# A minibinder against a RICIN domain-containing protein from Streptomyces roseus

Target sequence: MSLFPTDAEEAVVMHKGGRRWVRAVMVFGTALSSCLWAFSGPAQAQGIPLAGGSFFLIKPMHANGTRCLDVANASGEDGTPVVSATCWGGSNQLWTTRLRGAGYEITPLHSNYLNMCLAVSHFHMWNERASVVQEKCSGRNNQIWRFFSVDNGPEVNVRRPAVGQFVEFRSVASGKCMDVAHMSLDHGAPVIQAGCWNGANQRWAVTALTNEGGG

Starting binder sequence: MTEEELREEFREIVEKAKAENPEDEEAFNAAVVKAYYAFFKKKGLDPKSPKYTKIFVSLLLEFLR

Predicted complex (target, then binder):
């Protein structure tokens, strides 16, 4: 005789005891279903085409669209600082993503052929205020990023940010946020990692170049 | 070169890359970037200039929608 009732039969027996859906069966099932329903949303759940084939500007919220994530001087060198700079739309301010493990490599157009990645400097990858730099892609976690929204209370991992959506860029290695140092509005301000505090200088939007409104 | 001529050149680049990599998004992206850079190297033009990146990115968005 079966002494191991199926989850479905156990749920039915538990329903007999109270005929309520409060218990683990409904909670577990509904929780998964709710997540799957959210996942099955149309364009944002299927944002694969944007991430896989597009280049975009990345703009910090605190600067109101005037600054862009930028590889300093459009240098091709390993270790080149990444800065917050006046948006000009050149290839050193255009970024694409590619899936890597639980996150993304993020690569700039101007040095993509050199296999360069957005990284927290590997010398200080755990440290508060460690520099964000261009580094030769290595597959290591200091070069892998995850996106989080904090707009609606609890933080939510956003697998593919929608154009114009503000998200935190979190280093997989440290869990820290990409941050414009001191909330600076200056051209050339350093980009660092820092503990996530929900500041506008740690919230970034991907935008299409055509959304700049001017050439 | 005119903007229209550049768009046609870039369209050919993107279409070739897609034909060669119909199912592999990452391989498609890598091929497009490689060809973009090779095009400008051949022409002796600056691939970093927003003059060219604006056309290229706009075309990519149209093609990938």

All structures and changes in binding described here are computational predictions, unconfirmed by measurement.

## Helix 2 and the scaffold behind it

The first variant, N29I, replaces binder Asn29 in helix 2, which hydrogen-bonds to target Thr96 and the backbone of Gly52. With N29I, the modelled complex seems far more loosely bound. No reliable binding pose emerges, plausibly because an isoleucine side chain cannot form those hydrogen bonds.

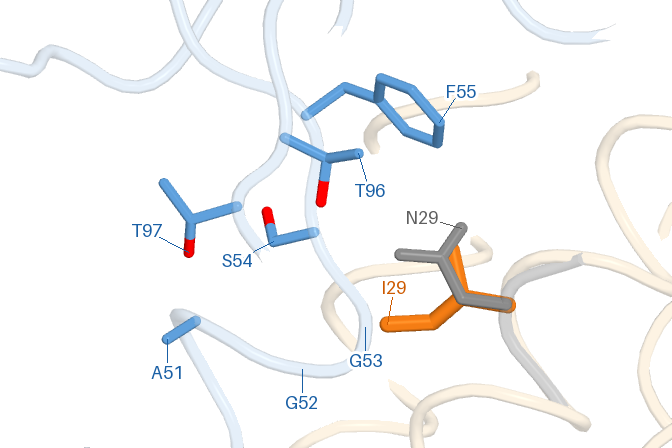
N29I near target Gly52, Gly53 and Thr96, with the old side chain gray, the new one orange and target residues blue. Throughout, dashed lines are the polar contacts of just the one model drawn; the description keeps to bonds found in a majority of the models.

N29M swaps the same hydrogen-bonding asparagine for flexible, unbranched methionine. This variant is predicted to underperform the starting design by a wide margin. Its pose is also uncertain, suggesting that the lost polar amide matters more than the shape of its replacement.

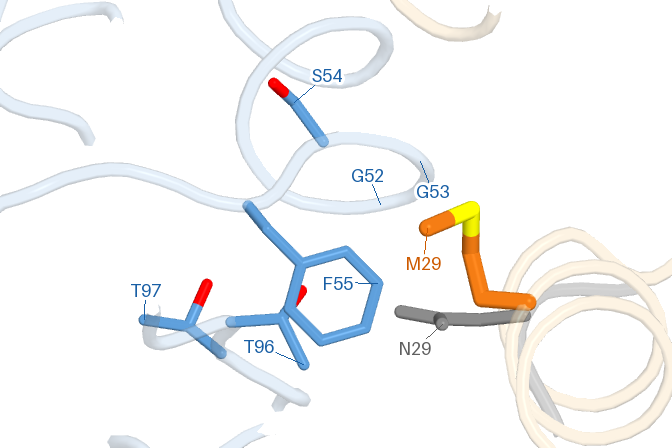
N29M near target Gly52, Gly53 and Thr96.

E3L changes binder Glu3 in helix 1, which has no lasting contact with the target. The variant is predicted to bind far better and becomes the working design. Leu3 also stays off the target, but binder Asn29 gains a hydrogen bond to the target's Gly53 backbone, and binder Phe56 now rests against target Phe55 and Leu109. Leucine may help settle the helices, although the contacts do not reveal how.

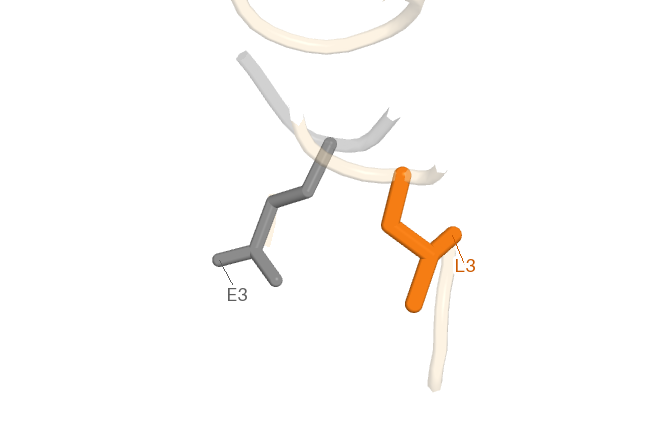
E3L, with no target residue close enough to draw.

## Helix 3 and its neighbours

E25Q/P50I/L64Y alters binder Glu25, which touches target Gly52; Pro50, which lies against target Trp88 and Gly89; and Leu64, which meets target Gly53 and Ser54. The prediction points to a large loss in affinity. The binder cannot be placed with confidence, and the effects of the individual mutations cannot be separated.

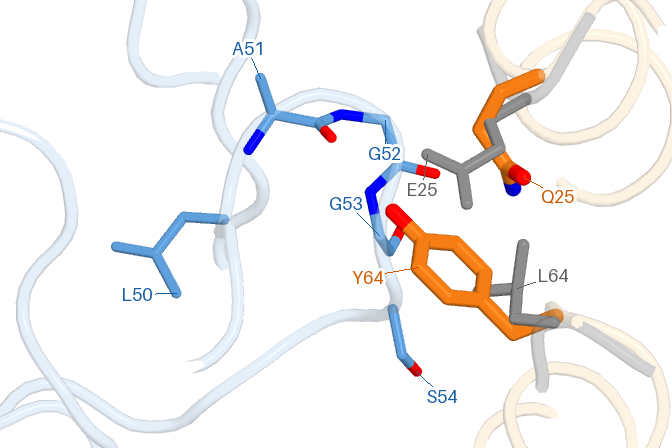
L64Y and E25Q near target Ala51, Gly52, Gly53 and Ser54.

P50L changes only binder Pro50, the partner of target Trp88 and Gly89 early in helix 3. Predicted affinity falls relative to the working design. Leu50 keeps Gly89 but loses Trp88. Binder Lys48 parts from target Ala74 and Ser91, and binder Thr53 loses its hydrogen bond to Gly89. A new bond from binder Glu26 to the target's Leu99 backbone does not compensate. Proline's compact ring probably seats this whole segment.

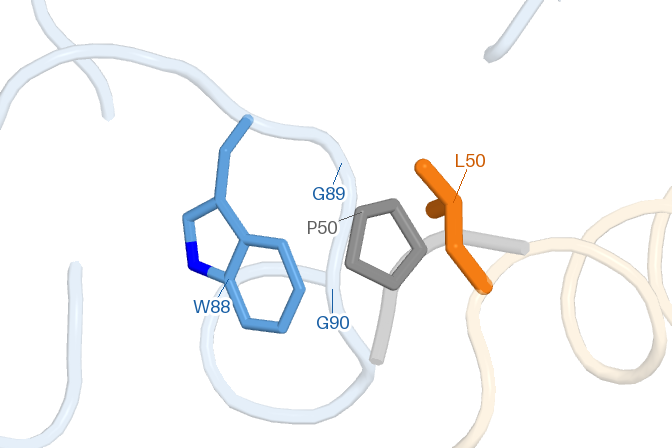
P50L beside target Trp88, Gly89 and Gly90.

P50M offers target Trp88 and Gly89 a methionine in place of the same proline. Introduced into the working design, it severely impairs computed binding. No dependable pose remains, which supports the inference that a greasy side chain cannot substitute for proline's shape and rigidity.

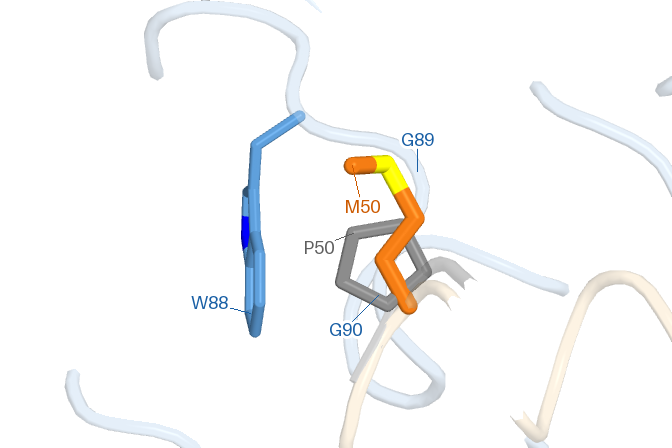
P50M beside target Trp88, Gly89 and Gly90.

V33I/T53V/V57F involves binder Val33, against target Phe55, Leu109 and Asn112, and Val57, against target Leu94 and Leu209. Binder Thr53 hydrogen-bonds to the target's Gly89 backbone and touches Gly90, Ser91 and Leu94. With these mutations, the modelled complex seems much more loosely bound. Its arrangement is unresolved; crowding by the larger side chains or loss of the threonine hydroxyl could be responsible.

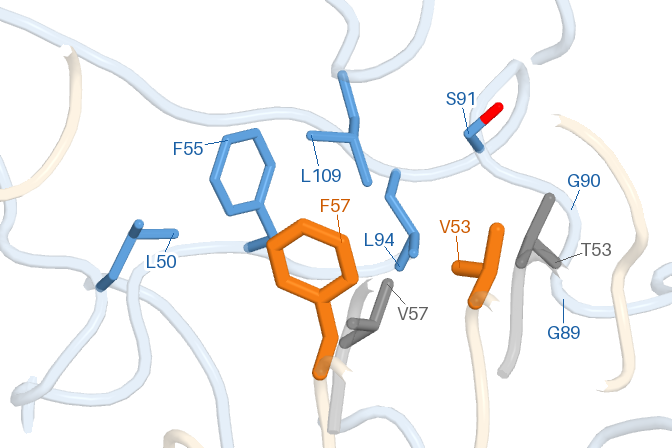
T53V and V57F near target Phe55, Gly89 and Leu94.

E25R/L60I/L61V replaces binder Glu25, on target Gly52; Leu60, on target Ser54 and Phe55; and Leu61, also on Ser54. The variant is expected to fall far short of the working design in binding. The pose shifts, Arg25 and Val61 make no lasting contact, and Ile60 only grazes target Gly53. Binder Asn29 loses its bond to Gly53, and binder Val57 leaves target Leu94. Beta-branched residues may fit this helix poorly, though the charge reversal could also contribute.

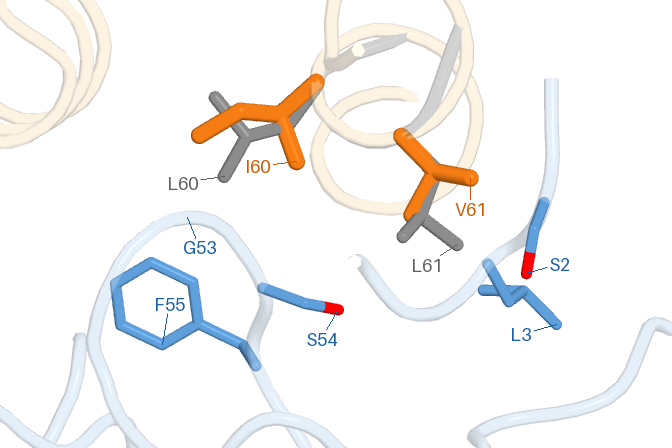
L60I and L61V near target Gly53, Ser54 and Phe55.

K48I/T53I/K54I mutates the binder's loop residue Lys48, which touches target Ala74 and shares a backbone hydrogen bond with Ser91. It also replaces binder Thr53, bonded to target Gly89, and Lys54, against target Leu209. The variant is dropped, with far worse predicted binding. It finds no convincing pose, possibly because the threonine hydroxyl is gone, although either lysine may matter too.

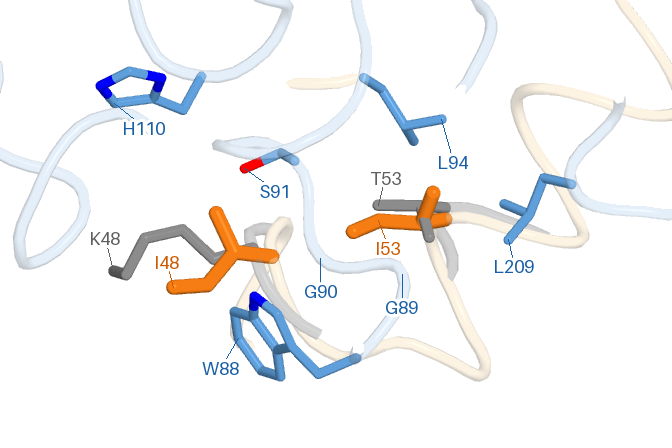
T53I and K48I near target Gly89, Ser91 and His110.

T53L/F56D/L61F replaces binder Thr53 at the target's Gly89 loop, Phe56 on target Phe55 and Leu109, and Leu61 on target Ser54. A large loss in affinity is the computed result. Placement of the binder is uncertain. A charge facing a hydrophobic patch and a lost hydrogen bond are both plausible causes.

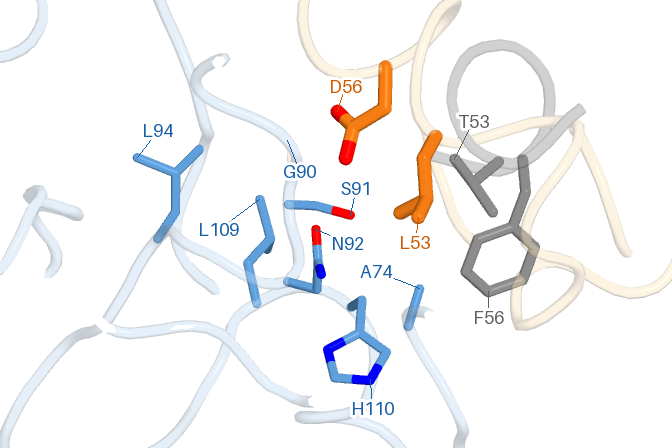
T53L and F56D near target Ser91, Leu94 and Leu109.

## The target's Tyr113 patch and the interface rim

Y37F removes the hydroxyl from binder Tyr37 in helix 2, which lies against target Tyr113. Predicted affinity rises, and the mutation joins E3L in the working design. Phe37 keeps Tyr113 and also reaches target Leu109 and His110, suggesting that a less polar ring fits this patch more closely.

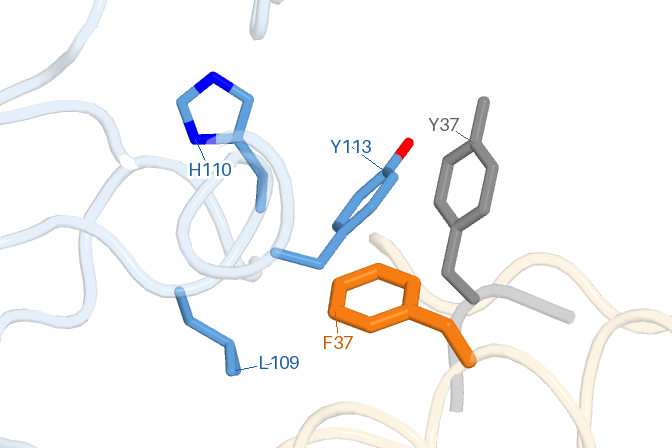
Y37F beside target Leu109, His110 and Tyr113.

L3F/P50K/L61F changes binder Leu3, away from the target; Pro50, on target Trp88 and Gly89; and Leu61, on target Ser54. Together, these mutations greatly impair predicted binding. No trustworthy pose results. This fits the earlier sensitivity of Pro50, though the other mutations may share responsibility.

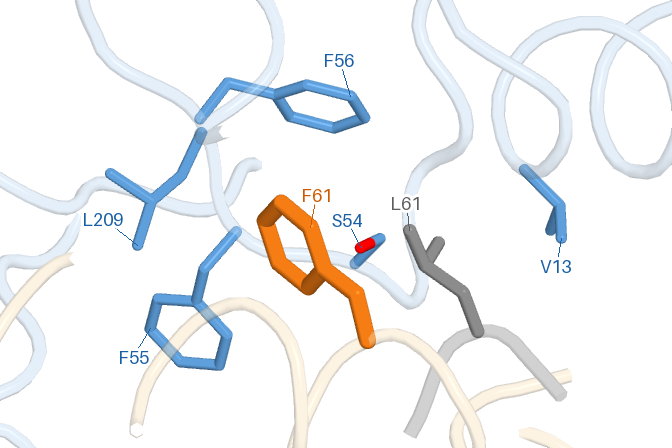
L61F near target Ser54, Phe55 and Leu209.

F37R puts arginine in place of the binder ring that touches target Leu109, His110 and Tyr113. With F37R, the modelled complex seems far more loosely bound. The pose becomes ill-defined, probably because a flexible, charged side chain suits this largely nonpolar patch less than either aromatic ring.

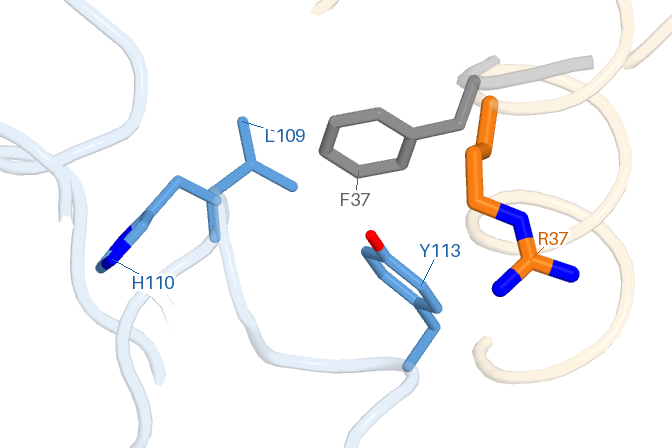
F37R beside target Leu109, His110 and Tyr113.

E23D/E26D/L61D replaces binder Glu23, a loop residue without lasting target contact; Glu26, against target Arg98; and Leu61, against target Ser54. The variant is predicted to outperform the working design, and all three mutations are carried forward. Asp23 stays off the target, Asp26 forms a salt bridge with target Arg159, and Asp61 hydrogen-bonds to Ser54. Binder Asn29 also regains its bond to target Thr96. Better polar pairing probably explains the gain, but no single mutation can be credited.

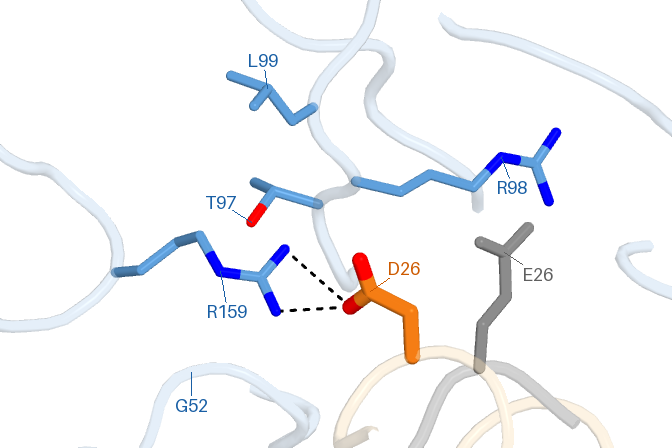
E26D near target Arg98 and Arg159.

## The target's glycine-rich loops

L64S shortens binder Leu64, which covers target Ala51, Gly53 and Ser54 from the end of helix 3. The prediction is a loss in affinity. Ser64 makes no persistent contact, and binder Asn29 loses its hydrogen bonds to target Gly53 and Thr96. Leucine's bulk may steady the loop that Asn29 engages.

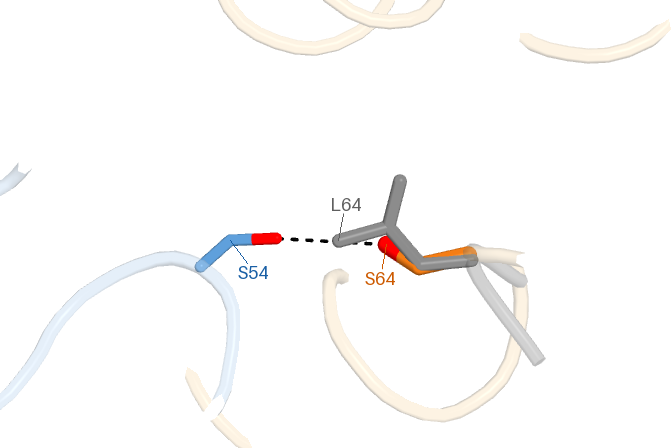
L64S near target Ser54.

T53G removes the side chain of binder Thr53, which bonds to the target's Gly89 backbone and nestles against Gly90, Ser91 and Leu94. The variant is discarded, as its predicted binding is far worse. No well-defined pose survives. This isolates the importance of position 53, although lost hydrogen bonding, lost packing and a more flexible helix could each contribute.

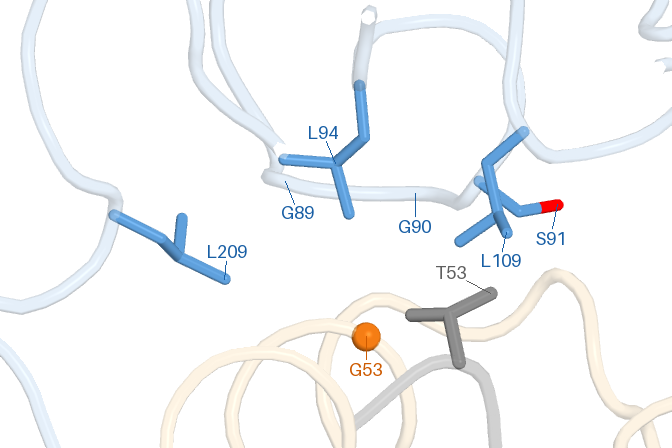
T53G near target Gly89, Gly90, Ser91 and Leu94.

## The interface as a whole

The best design overall carries E3L/E23D/E26D/Y37F/L61D and is predicted to bind far better than the starting design, in a confidently modelled pose.

Final binder sequence: MTLEELREEFREIVEKAKAENPDDEDAFNAAVVKAYFAFFKKKGLDPKSPKYTKIFVSLLDEFLR

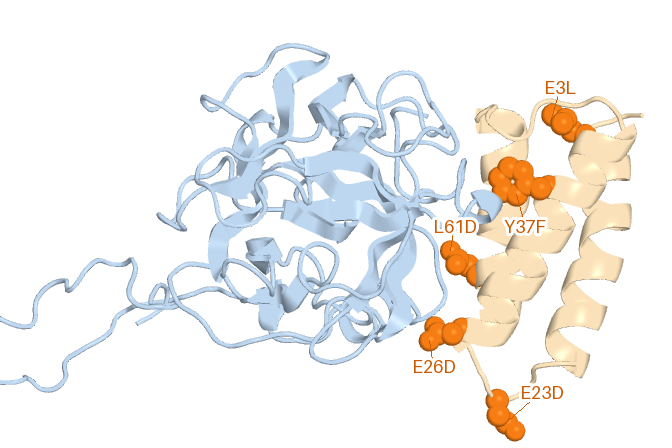
The final complex, with the target pale blue, the binder pale orange and side chains that differ from the start as orange spheres.

The predictions favor a binder that covers the target's nonpolar surface and makes precise polar contacts beside it. Binder Val33, Phe56, Val57 and Leu60 supply hydrophobic packing across target Phe55, Leu94, Leu109 and Leu209. At binder position 37, facing target Tyr113, phenylalanine is preferred to tyrosine and strongly preferred to arginine.

At the target's Gly53 loop, the models favor the binder's Asn29 amide and bulky Leu64. At the Gly89 loop, they favor binder Pro50 and Thr53, a rigid ring and a small hydrogen-bond donor. Aspartates at binder positions 26 and 61 pair with target Arg159 and Ser54, though they are supported only as a group with Asp23. Binder Leu3 helps from outside the interface.

The predictions argue against hydrophobic replacements for Asn29, longer side chains in place of Pro50, arginine at position 37, and trimming Thr53 or Leu64.